# Side-chain changes in a nanobody against Pseudomonas quinol monooxygenase

The target is quinol monooxygenase from Pseudomonas.

Target sequence: MKPVNPRDTSVHLIATVQAKPGKETELLDALAALVDASIAEAGCLQYALHVEPERPGVFVFYEAWQNQAALDEHMASTHFQSFVAISGALIEGTTDIRKLTRIR

Starting nanobody, numbered sequentially along the chain: EVQLVESGGGLVQPGRSLTLSCAASGFDFSKYAMGWYRQAPGKQRELVAAILFWMVEYADSVKGRFTISRDNAKNSIYLQMNSLRPEDTALYYCAKGKRPFNLDADPSDMDYWGQGTQVTVSS

All structures and effects on binding described here are computed, not measured.

1. The first mutant carries V56I in the binder's CDR2. V56 rests against target T94 and D96, and its backbone hydrogen-bonds to those of target T95 and I97. The change is predicted to weaken binding greatly, and no reliable bound structure emerges. Isoleucine is only one carbon larger, so the fit beside the paired backbones is probably tight. The starting design remains the current lead.

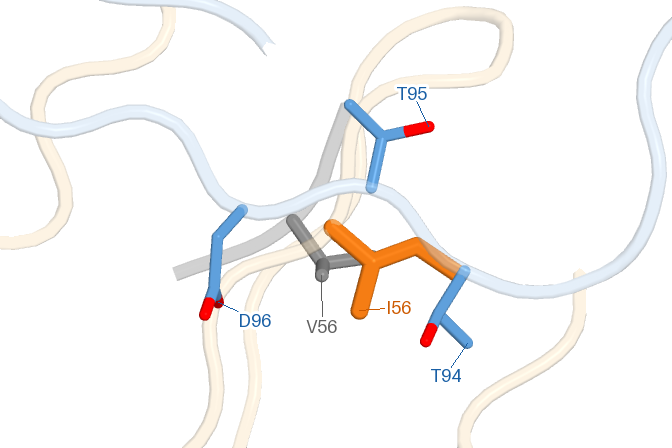
Binder change V56I, with the old side chain gray, the new one orange, and target T94, T95 and D96 blue. Dashes in these pictures mark polar contacts in a single prediction; the text follows the consensus of the predictions, so the two can differ.

2. F101S, in CDR3, replaces a ring that lies against target M75, A76 and Q81. Predicted binding is about the same, and the change is not kept. Serine gives up the packing but hydrogen-bonds to target Q81, while binder M55 gains contact with target F80. These gains may offset the loss of the ring.

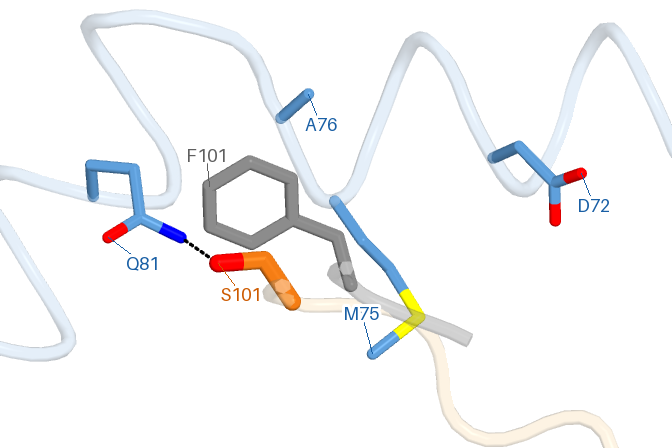
Binder change F101S beside target D72, M75, A76 and Q81.

3. This mutant combines V56I, at the valine paired with the target strand, with D104F, at a CDR3 aspartate that only grazes target K99. The pair is predicted to weaken binding severely and is dropped. No dependable complex is modelled. Because V56I does the same alone, the result says little about D104F.

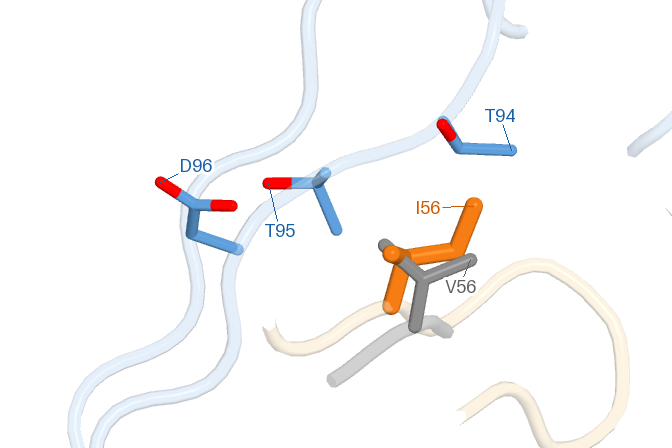
The V56I change of the double mutant, with target T94, T95 and D96.

4. F53H alters a CDR2 ring that contacts the target's helical residues F80 and V84. It is predicted to weaken binding, so F53 stays. Histidine still reaches V84 but loses F80, suggesting that a smaller, more polar ring covers this hydrophobic patch less well.

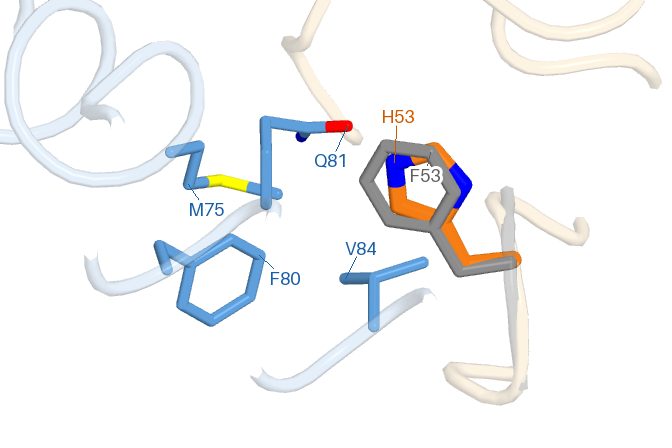
Binder change F53H near target M75, F80, Q81 and V84.

5. F101H returns to the binder ring over target M75, A76 and Q81. Binding is predicted to be essentially unchanged, and the current lead stands. Histidine keeps these contacts, and binder W54 adds target F80 and V84. Position 101 appears to accept polarity more readily than position 53.

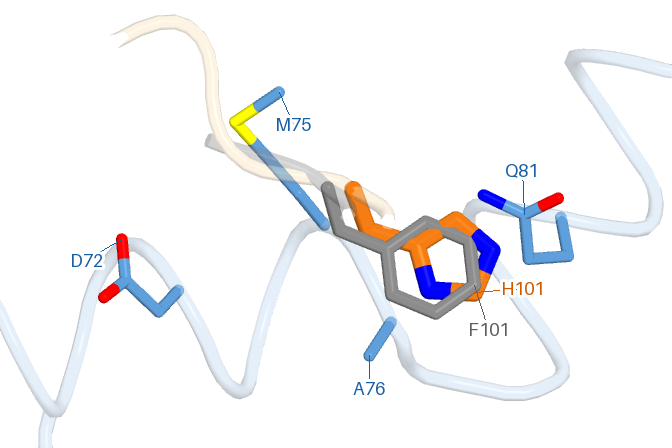
Binder change F101H with target D72, M75, A76 and Q81.

6. D104G removes the CDR3 side chain that brushes target K99. This is predicted to strengthen binding, and the mutant becomes the current lead. Glycine also has little contact with K99, but binder L103 now meets target M75, and binder W54 meets target F80 and V84. Glycine's backbone freedom may let the loop settle more closely. The W54 contacts also arise in mutant 5 without benefit, so they are unlikely to explain the gain alone.

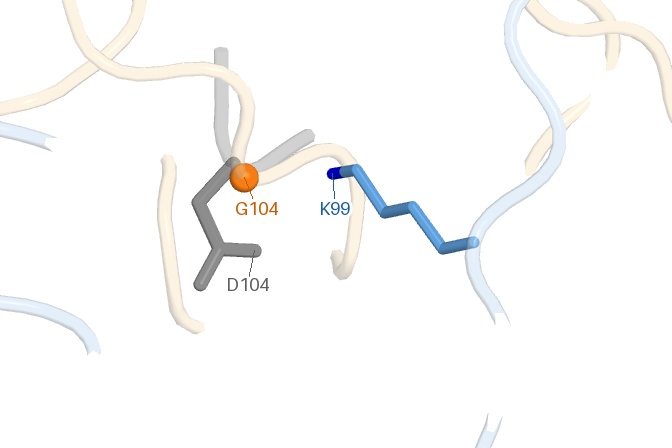
Binder change D104G next to target K99.

7. V56F places a ring where the current lead's valine touches target T94, T95 and D96 and pairs with the target backbone. The prediction is much weaker binding, and valine is retained. As with isoleucine, the nanobody cannot be placed with confidence. Both results suggest that extra bulk here disrupts the backbone pairing.

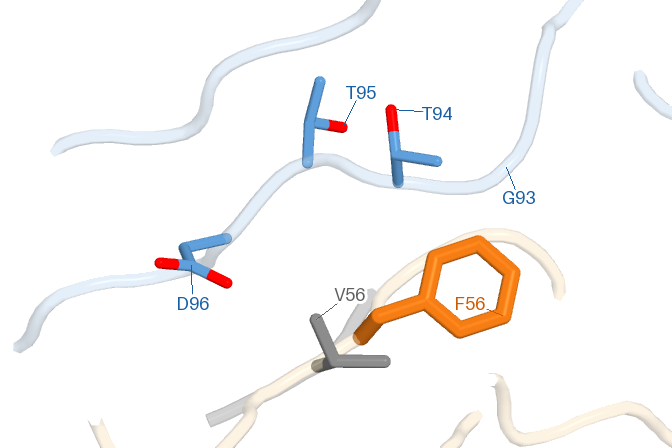
Binder change V56F alongside target G93, T94, T95 and D96.

8. M55Y in CDR2 and N102H in CDR3 are made together. In the current lead, M55 touches target I97, and N102 hydrogen-bonds to target D72. The pair is predicted to strengthen binding, and both changes are carried forward. Y55 contacts target M75, F80, T95 and I97, while H102 keeps the hydrogen bond and lies against target Q68 and D72. The broader packing plausibly outweighs a lost salt bridge between binder E57 and target K99, although neither change can be credited separately.

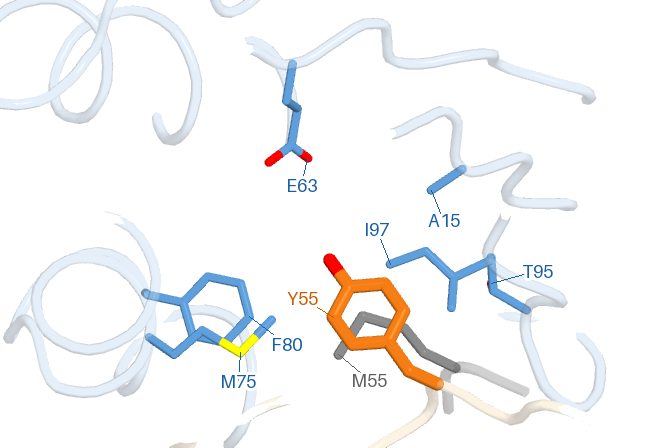
The M55Y change of the double mutant, among target A15, E63, M75, F80, T95 and I97.

9. H102R and L103A alter neighboring CDR3 residues. H102 touches target Q68 and hydrogen-bonds to D72; L103 contacts target M75, I97 and K99, with a backbone hydrogen bond to the last. Together the changes are predicted to weaken binding sharply, and neither is kept. There is no trustworthy complex to inspect. Arginine may fit poorly despite a charge that complements D72, or alanine may leave a hydrophobic gap, but the two effects cannot be separated.

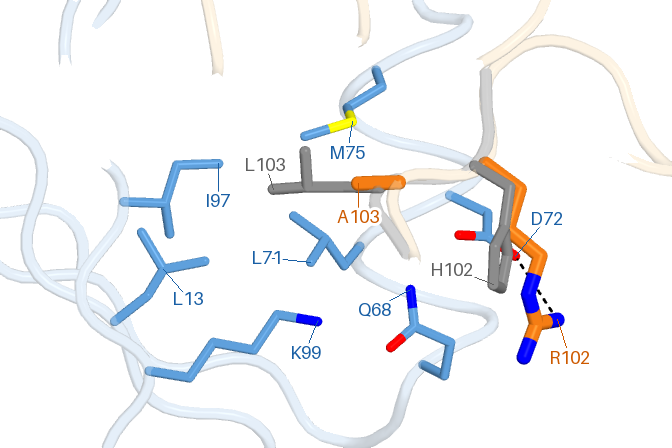
Binder changes H102R and L103A with target L13, Q68, L71, D72, M75, I97 and K99.

10. W54F shrinks a CDR2 ring that sits against target F80, F83, V84, S87 and I91. Stronger binding is predicted, making this mutant the current lead. Phenylalanine loses S87, keeps the other contacts and adds packing against target T95, with which the backbone hydrogen bond persists. The smaller ring, lacking tryptophan's polar NH, may fit this largely hydrophobic site more comfortably.

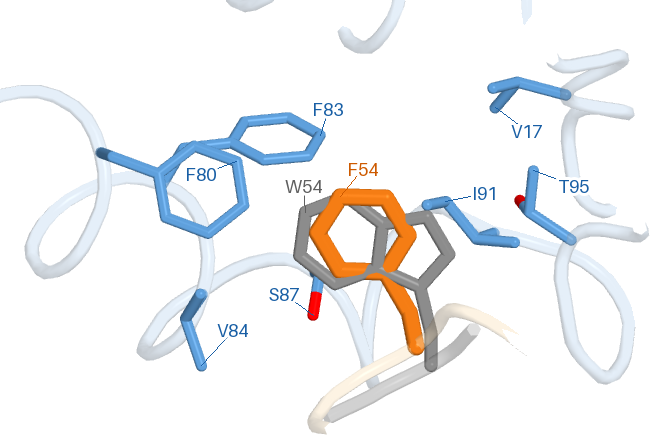
Binder change W54F among target V17, F80, F83, V84, S87, I91 and T95.

11. G97N adds a side chain at a CDR3 position with no persistent target contact. It leaves predicted binding about level and is not adopted. Binder F54 picks up target S87, but the asparagine itself finds no steady partner on the target, which probably explains the lack of effect.

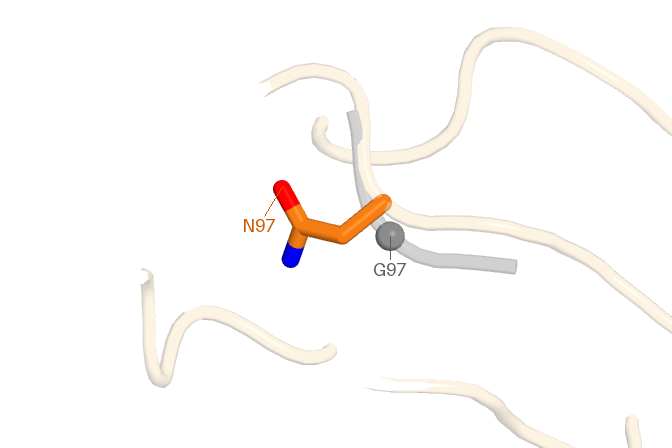
Binder change G97N, with no target residue close enough to be drawn.

12. Y55F removes the hydroxyl from the binder ring touching target M75, F80, T95 and I97. Little difference in binding is predicted, and the current lead keeps tyrosine. Phenylalanine makes the same contacts; elsewhere, binder F54 gains target S87 and binder L103 loses target M75. The ring seems to supply the packing, with the hydroxyl dispensable.

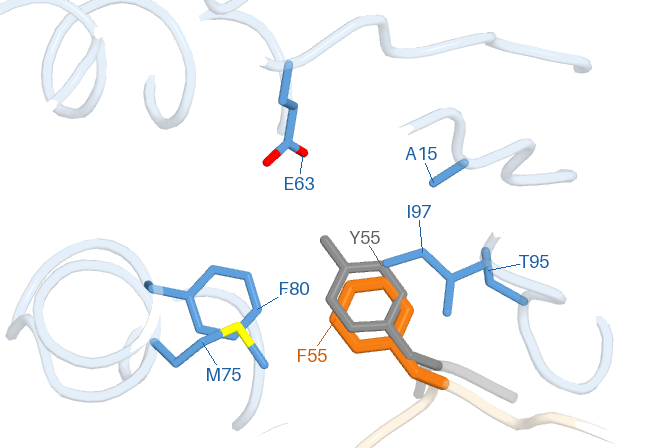
Binder change Y55F with target A15, E63, M75, F80, T95 and I97.

13. R99N replaces the CDR3 arginine that forms a salt bridge with target D72. Predicted binding holds steady, and arginine stays. Asparagine makes no lasting target contact, so the bridge apparently contributes little, perhaps because pairing the charges barely repays the cost of taking them from water.

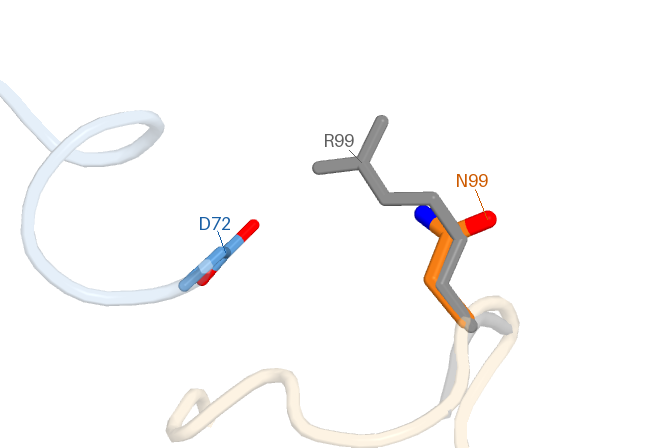
Binder change R99N near target D72.

14. H102G removes the binder ring that lies against target Q68 and D72 and hydrogen-bonds to the latter. The change is predicted to weaken binding and is set aside. Glycine scarcely reaches D72, and binder L103 loses contact with target M75. The missing interactions, possibly with a looser loop, are the likely cause.

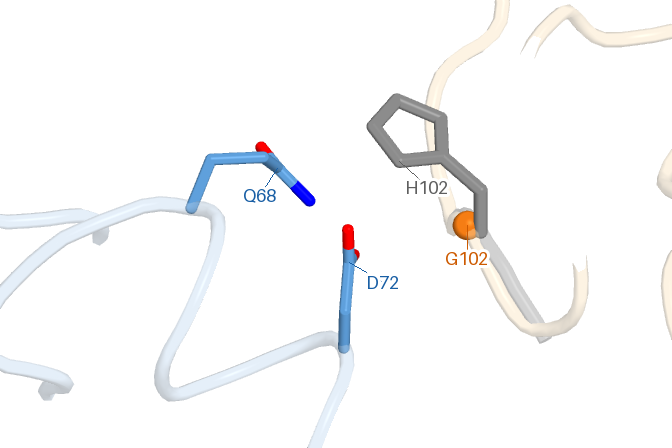
Binder change H102G beside target Q68 and D72.

15. H102Y puts a larger ring in place of the same histidine at target Q68 and D72. Weaker binding is again predicted, so histidine remains. Tyrosine touches both residues but lacks the hydrogen bond to D72. This suggests that packing alone is insufficient and that a well-placed donor matters.

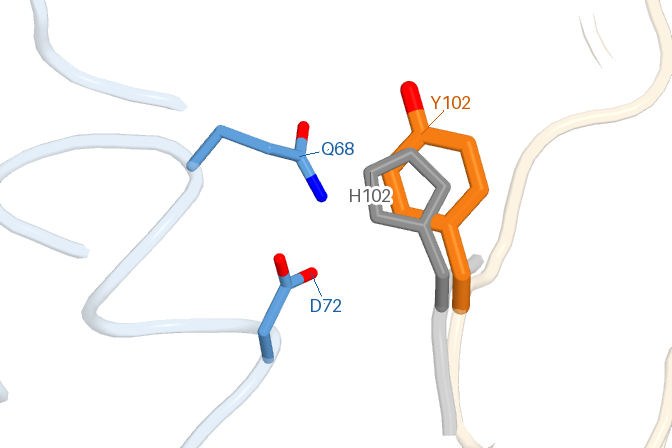
Binder change H102Y beside target Q68 and D72.

16. F53T substitutes a short, polar side chain for the ring that now contacts target F80, Q81 and V84. It is predicted to weaken binding, and the current lead is unchanged. Threonine retains F80 and V84 but loses Q81. Taken with F53H, this points to a need for a broad nonpolar surface more than for any single contact.

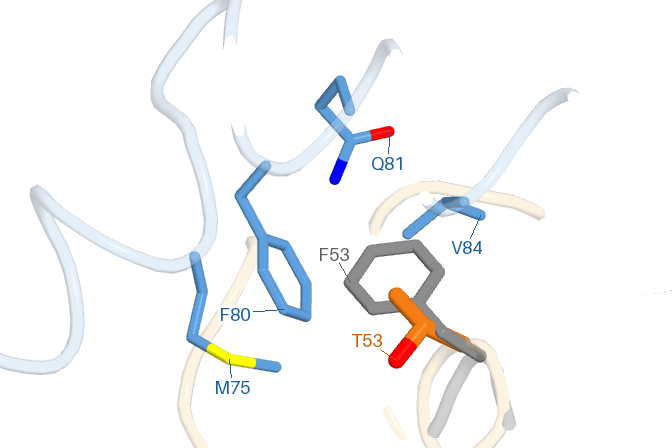
Binder change F53T near target M75, F80, Q81 and V84.

17. F101Y adds a hydroxyl to the binder ring on target M75, A76 and Q81. The predicted effect on binding is negligible, and phenylalanine is kept. Tyrosine preserves the same contacts. With serine and histidine also tolerated, this position appears to place few demands on its side chain.

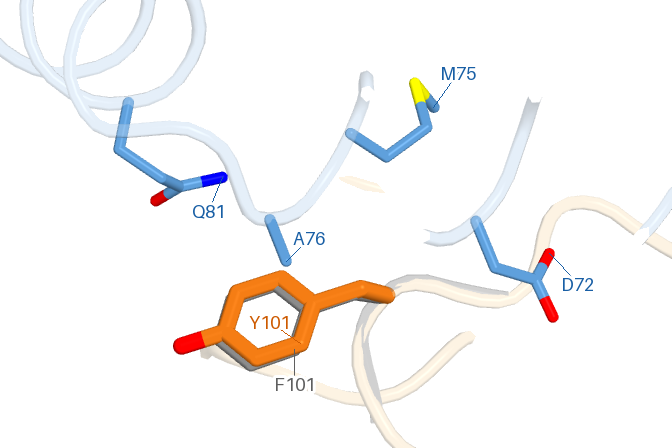
Binder change F101Y with target D72, M75, A76 and Q81.

The best design overall is mutant 10, which carries W54F, M55Y, N102H and D104G. It is predicted to bind far more strongly than the starting nanobody, and its interface is modelled with confidence.

Final sequence: EVQLVESGGGLVQPGRSLTLSCAASGFDFSKYAMGWYRQAPGKQRELVAAILFFYVEYADSVKGRFTISRDNAKNSIYLQMNSLRPEDTALYYCAKGKRPFHLGADPSDMDYWGQGTQVTVSS

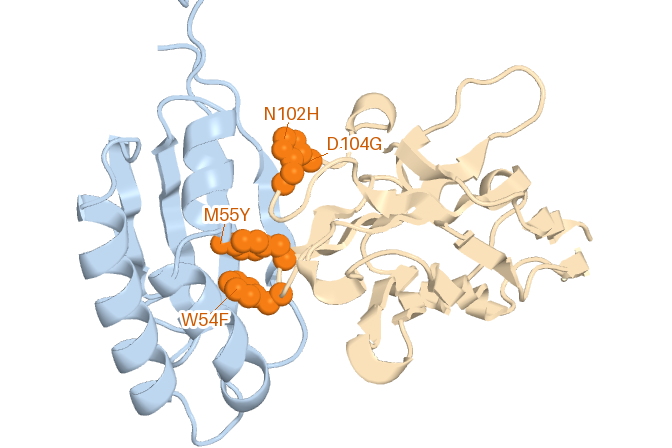
The whole final complex, with the target pale blue, the binder pale orange and the side chains that differ from the start as orange spheres.

Against this target, the predictions favor a CDR2 that pairs its backbone with the strand at target T95 and I97 while laying aromatic rings on the hydrophobic surface around target M75, F80 and V84. Binder position 53 prefers phenylalanine to histidine or threonine, and 54 prefers phenylalanine to tryptophan. Position 55 does about equally well with tyrosine or phenylalanine, and 56 favors the compact valine.

In CDR3, the predictions favor histidine at 102, hydrogen-bonded to target D72, and glycine over aspartate at 104. Binder L103 covers target L71, M75 and I97 and is sensible to retain, although it is never changed alone. Binder positions 97, 99 and 101 tolerate the substitutions tried. The changes to avoid are added bulk at 56, smaller polar side chains at 53, replacements at 102 that give up the hydrogen bond, and H102R combined with L103A.